User: The target is phosphoenolpyruvate synthase from Thermus, possibly a single domain of it: MVNPGLTPLAQAEGQGEVLLLRQAQELGFPVKGTWVVGLWEEFAHLNNLAERIGRLFQGVFGVRIDEERLLLAAEEAKRAVRESYLLPERAEAFLEALGGRGPFLVRRAGEGVYHPAQTPREALFALKRLWAEAFRVEAILERYPALLPPPPALTVLVQEVTTLPPPEGGLLEDPFLSLDLSQALGQKVVAYTWEGALLRIESARGG

The starting design is a 72-residue minibinder: SEEGRKQVEALIDAALEAAQSAPDAEYDEIEAAVRKIRAEGAKSVEEGMEVFRKNLSPEALKKVEDQYEKNQ

Predicted complex (target, then binder):
């Protein structure tokens, strides 16, 4: 159960990478300040996104895909997510929890794409952008006929870093740490770091 | 100065707020310009706005300007 706003990694319940990161932290690996954000279900419910997005895609997936309508519907779905609002107390709690901290790396758990954020407010904007990116045409086609991603797929990590990484290429594979971490976790993983902090753990599957 | 820095951050916040309703390409434009404002070390709203004027389309610039004035 995710608290409203942010849950520190040490207290977070989760699966996949959230669990791997927490275990790594418990074992003494250099996992820095990390928070788990699980606000998607509340946000989607508050803003009636399932119904609103469902309407955007009516008629898109008939006998054949209407590509022009698909492109428009995907753009409108992304805008619907970005324009929608968190409850004011949730937004305030998010900003307070991160107050005085930063910069951050913000990304969906289980994925390597991230958004740098200098301030807590920038991290809040990044959160909504990451949610909206789940409605890219490619992502919709991967999970069709489901239009909304399952809730765990939209879990976001906010990770404190020493210096702001570039928009891409800031998560570096660390072969020695990967080996040590794989032994400690009892499964094969790839560890990614930025300036000595362990930020991402990926299950090594097929390569 | 501290006041100038706070004003630049308020400008950046307004720009990102404006980006929420923008198409993806405009959002990308605004984020890239924000990174440029930080990289250039803008110390005033006028310096930040000059970066926006040089790097944003007229549509994106208008949205940023309107949002900043609304927030004031």
């Amino acid at each position: 159960m995710v608290n409203p706003g942010l849950t520190p990694l040490a207290q977070a319940e989760g699966q996949g990478e959230v669990l791997l990161l927490r275990q790594a932290q418990e074992l003494g690996f250099p996992v820095k300040g990390t928070w788990v954000v699980g606000l998607w279900e509340e946000f989607a419910h508050l803003n009636n996104l399932a119904e609103r997005i469902g309407r955007l895609f009516q008629g898109v997936f008939g006998v054949r895909i209407d590509e022009e309508r698909l492109l428009l519907a995907a753009e409108e779905a992304k805008r619907a997510v970005r324009e929608s609002y968190l409850l004011p107390e949730r937004a305030e709690a998010f900003l307070e929890a991160l107050g005085g901290r930063g910069p951050f790396l913000v990304r969906r758990a289980g994925e390597g794409v991230y958004h740098p954020a200098q301030t807590p407010r920038e991290a809040l904007f990044a959160l909504k952008r990451l949610w909206a990116e789940a409605f890219r045409v490619e992502a919709i086609l991967e999970r069709y006929p489901a239009l909304l991603p399952p809730p765990p797929a939209l879990t976001v990590l906010v990770q404190e870093v020493t210096t702001l990484p570039p928009p891409e290429g800031g998560l570096l594979e660390d072969p020695f740490l990967s080996l040590d971490l794989s032994q400690a976790l009892g499964q094969k993983v790839v560890a990614y770091t930025w300036e000595g902090a362990l930020l991402r753990i990926e299950s090594a599957r097929g390569g | 100065s501290e006041e100038g820095r706070k004003q630049v951050e308020a400008l950046i916040d307004a720009a990102l707020e404006a980006a929420q309703s923008a198409p993806d390409a405009e959002y990308d434009e605004i984020e890239a310009a924000v990174r440029k404002i930080r990289a250039e070390g803008a110390k005033s709203v006028e310096e930040g706005m000059e970066v926006f004027r040089k790097n944003l389309s007229p549509e994106a610039l208008k949205k940023v300007e309107d949002q900043y004035e609304k927030n004031q």

What does the site look like?

Expert: The binder's first two helices lie against a mostly helical, highly charged surface. The target presents basic Lys78, Arg79, Arg82, Arg121 and Arg129 alongside acidic Glu122 and aromatic Phe125, with a proline-rich loop nearby. All structures and binding effects here are computed, with no experimental measurements behind them.

User: What does E31D do to the binder?

Expert: Predicted binding is essentially unchanged. Aspartate is shorter than glutamate but still forms the salt bridge to the target's Arg129. The starting design stays in place.

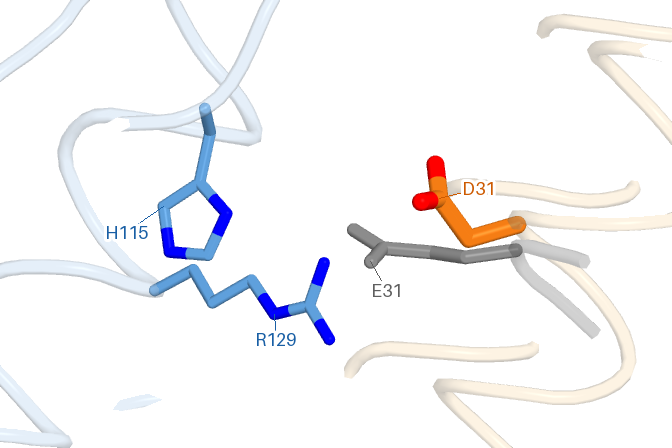
E31D is shown with the old side chain in gray, the new one in orange, and target His115 and Arg129 in blue. Throughout, dashed lines are the polar contacts of just the one model drawn; the description keeps to bonds found in a majority of the models.

User: And E17F, in the first helix?

Expert: It brings no appreciable predicted change. Both side chains rest against the target's Phe125, and an aromatic ring apparently adds little there, so Glu17 stays.

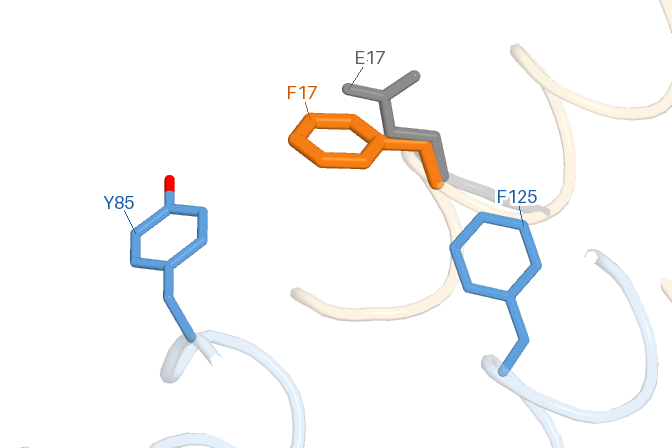
E17F is shown with target Tyr85 and Phe125.

User: What about D13A?

Expert: That is a predicted loss. In the binder's first helix, Asp13 lies against the target's Arg121 and forms a salt bridge with it. Alanine makes no lasting contact, which suggests the charge pair is useful.

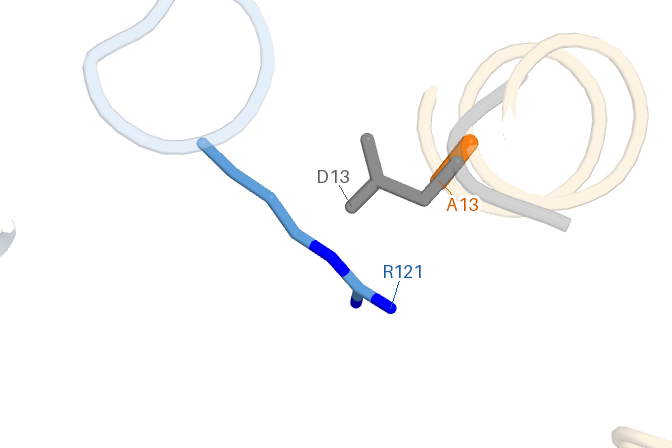
D13A is shown beside target Arg121.

User: How does E31Q fare?

Expert: A large loss is predicted. The binder's Glu31 pairs with target Arg129, whereas the glutamine design cannot be placed reliably on the target. Since the shorter aspartate is tolerated, negative charge seems to matter more than length.

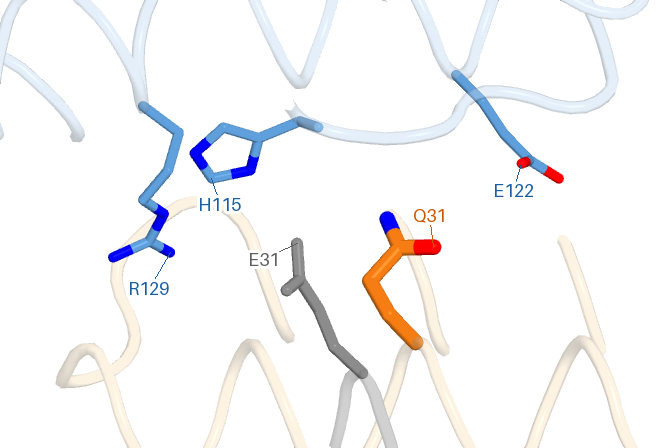
E31Q appears with target His115, Glu122 and Arg129.

User: What happens with R38L, in the second helix?

Expert: It also gives a large predicted loss. The binder's Arg38 touches target Gln118 and forms a salt bridge with Glu122; with leucine, no dependable binding arrangement emerges. A purely nonpolar side chain probably suits this polar patch poorly.

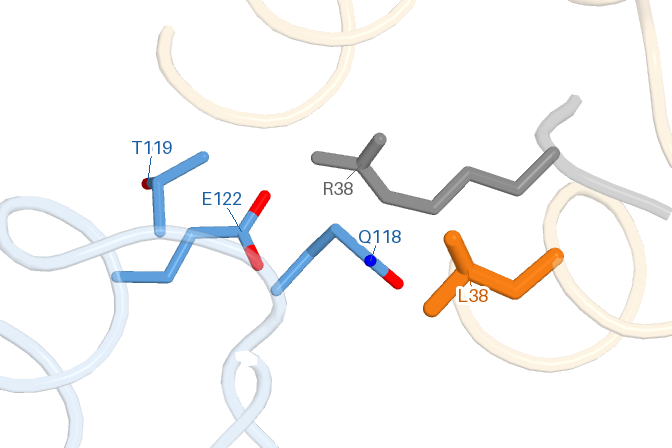
R38L appears with target Gln118, Thr119 and Glu122.

User: And R38H?

Expert: This is a predicted gain, making it the best design so far. Histidine keeps the contact with target Gln118 and sits against Glu122, replacing the salt bridge with a hydrogen bond. The binder's Ile12 now reaches Glu122 too. Taken with leucine, this suggests the position favors a compact polar partner and can do without a full positive charge.

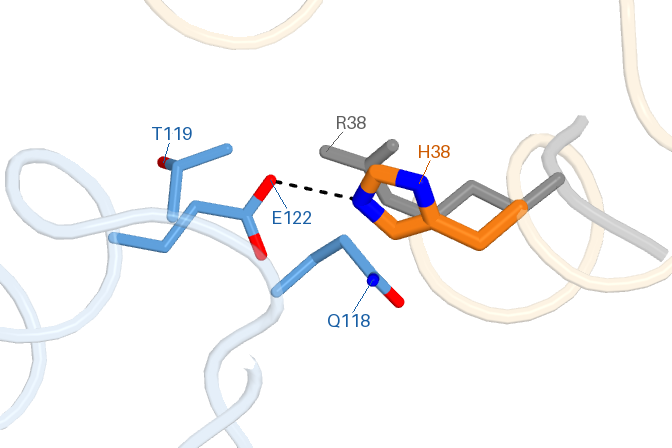
R38H is drawn with target Gln118, Thr119 and Glu122.

User: With His38 carried forward, what does Q20Y do?

Expert: The predicted loss is large. Near the end of the first helix, the binder's Gln20 touches target Arg82 and Phe125, and its backbone hydrogen-bonds to Arg82. Tyrosine keeps Phe125 and reaches target Lys128 but gives up Arg82, apparently a poor exchange.

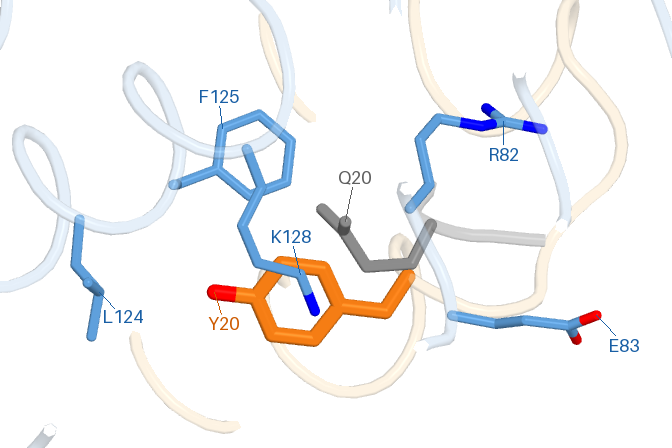
Q20Y is shown among target Arg82, Glu83, Leu124, Phe125 and Lys128.

User: What about A22P, in the loop between the helices?

Expert: It produces a large predicted loss. Proline touches target Arg79, but the backbone hydrogen bond from the binder's Ala22 to target Arg82 disappears. The binder's Gln20 and Tyr27 also stop packing against Arg82, and its Glu31 loses the bridge to target Arg129. Proline's restricted backbone may reshape the loop and shift both helices.

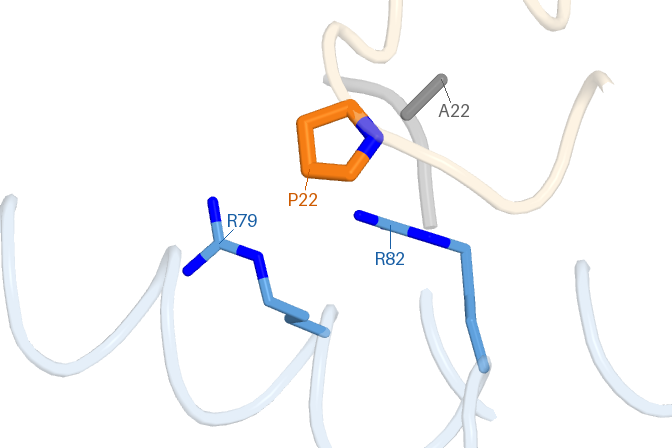
A22P is shown with target Arg79 and Arg82.

User: How does Q20E compare with the best design so far?

Expert: It comes out as a predicted loss. Glutamate retains target Phe125 and forms a salt bridge with Lys128, but lets go of Arg82. Elsewhere, the binder's Asp24 and Asp28 lose their bridges to target Lys78 and Arg129, although its Tyr27 and Glu31 gain contact with Phe125. Both replacements of Gln20 trade Arg82 for Lys128, so Arg82 looks like the more valuable partner.

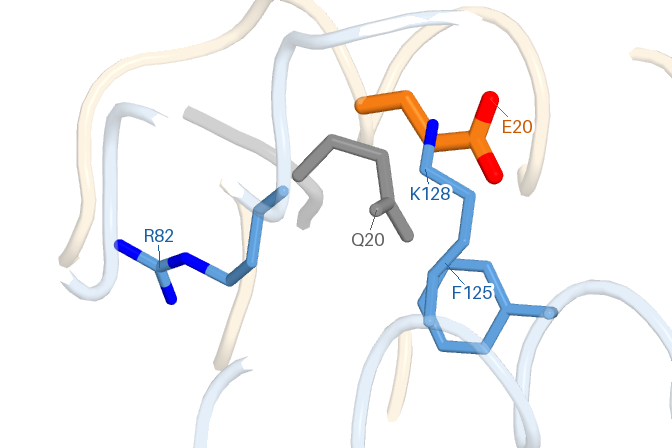
Q20E appears with target Arg82, Phe125 and Lys128.

User: What does L16R do?

Expert: A large predicted loss follows. Leu16, in the binder's first helix, lies against target Phe125, and with arginine the binder has no convincing placement. The likely difficulty is putting a charge into a hydrophobic contact.

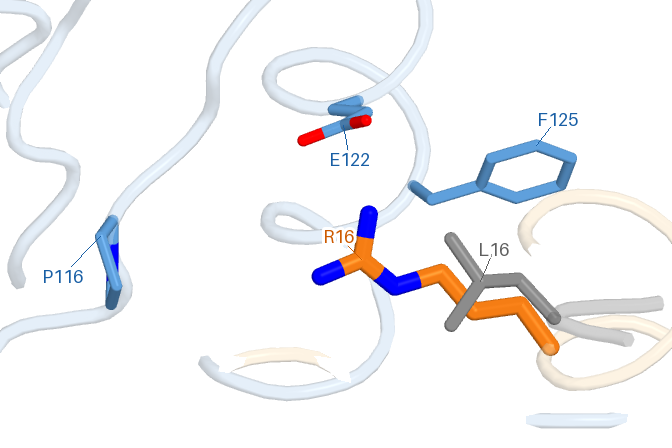
L16R is drawn with target Pro116, Glu122 and Phe125.

User: And R35F, in the second helix?

Expert: It yields a predicted gain and joins His38 in the best design so far. Where arginine touches only target Pro167, phenylalanine lies along Leu164, Pro165, Pro166 and Pro167. Proline rings offer nonpolar surfaces that suit an aromatic side chain, a plausible reason for the gain. The binder's Glu31 also acquires a hydrogen bond to target His115, and its His38 reaches Leu164.

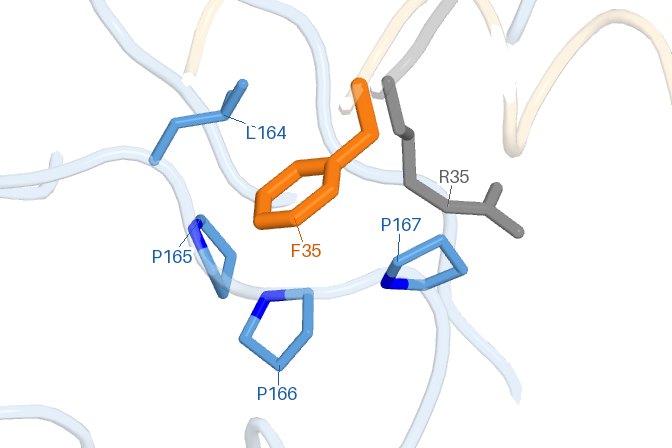
R35F is shown with target Leu164, Pro165, Pro166 and Pro167.

User: On that background, what about E31I?

Expert: The prediction is a large loss. Isoleucine only grazes target Arg129, forming neither that salt bridge nor the hydrogen bond to His115. The binder's Phe35 also shifts from target Pro165 and Pro166 toward Pro116. This again points to a need for an acid at binder position 31.

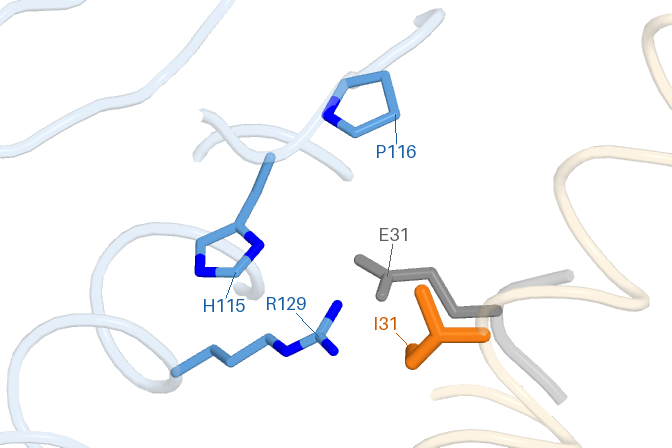
E31I appears with target His115, Pro116 and Arg129.

User: How does V34M turn out?

Expert: It is a large predicted loss. Val34, in the binder's second helix, hardly reaches target Glu122, while methionine rests against it, and the binder's Glu31 loses its hydrogen bond to target His115. The longer side chain may crowd this polar region, though the contacts do not fully explain so large an effect.

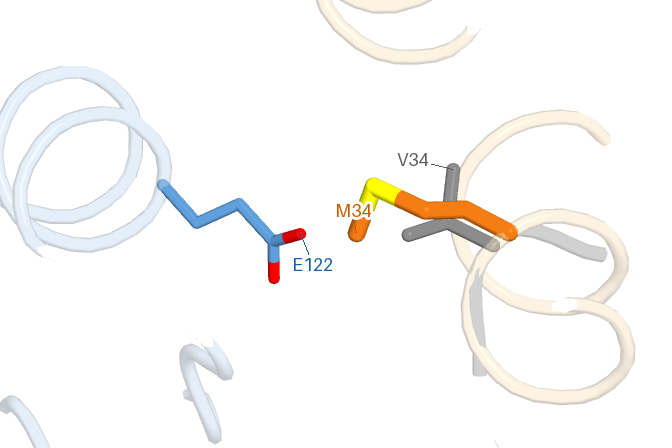
V34M is shown beside target Glu122.

User: What about S21Y, at the end of the first helix?

Expert: Predicted binding stays about level, so the mutation is not kept. Tyrosine touches target Glu83 as serine does, and the backbone hydrogen bond to target Arg79 disappears at no evident net cost.

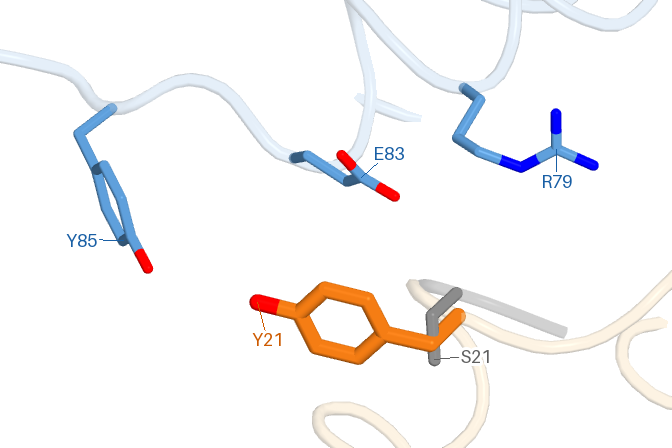
S21Y is drawn with target Arg79, Glu83 and Tyr85.

User: And E9Q, earlier in that helix?

Expert: A gain is predicted, and Gln9 joins Phe35 and His38 in the best design so far. Glutamine keeps the contact with target Thr119 and adds a hydrogen bond to Glu122. Replacing an acid with a hydrogen-bond donor beside that carboxylate probably helps, even though the binder's Asp13 now sits close to the same negative charge.

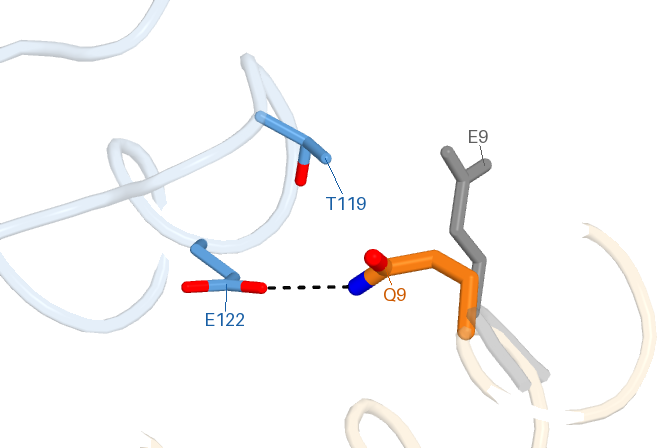
E9Q is shown with target Thr119 and Glu122.

User: What does L16F do there?

Expert: It gives a predicted loss. Phenylalanine touches target Glu122 and Phe125 just as leucine does, but the binder's Phe35 leaves target Pro165 and Pro166 and picks up Pro116. The bulkier ring may alter how the binder sits, outweighing any relief as its Asp13 moves away from Glu122.

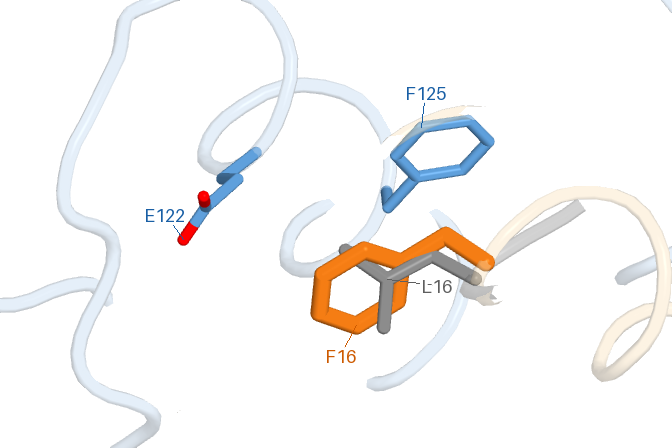
L16F appears with target Glu122 and Phe125.

User: Which design is best overall?

Expert: The one carrying E9Q+R35F+R38H, a large predicted gain over the start, with a confidently modelled interface. Its sequence is: SEEGRKQVQALIDAALEAAQSAPDAEYDEIEAAVFKIHAEGAKSVEEGMEVFRKNLSPEALKKVEDQYEKNQ

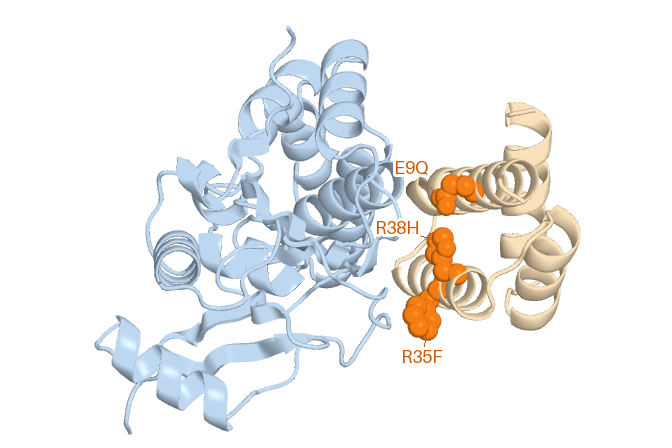
The whole final complex is shown with the target in pale blue, the binder in pale orange, and the side chains of E9Q+R35F+R38H as orange spheres.

User: So what does this target want from a binder?

Expert: The predictions favor matching each patch with its own chemistry. Target Arg129 calls for an acid at binder position 31, and target Arg121 is well served by Asp13. Around target Glu122, the favored partners are hydrogen-bonding side chains that need carry no charge, the binder's Gln9 and His38. The nonpolar surfaces favor binder Leu16 against target Phe125, and binder Phe35 along the loop from Leu164 to Pro167.

They also favor keeping the binder's Gln20 and Ala22, whose backbones hold target Arg82. The binder's Asp24, Tyr27 and Asp28 contact the basic patch as well, although no mutation tests them directly. Binder positions 17 and 21 accept the aromatic residues tried, without benefit.

On the binder, the predictions argue against removing the acid at 13 or 31, placing leucine at 38, adding charge or bulk at 16, lengthening 34 to methionine, or putting proline at 22. A new contact, such as one from position 20 to target Lys128, seems to be worth little when it displaces those that seat the binder.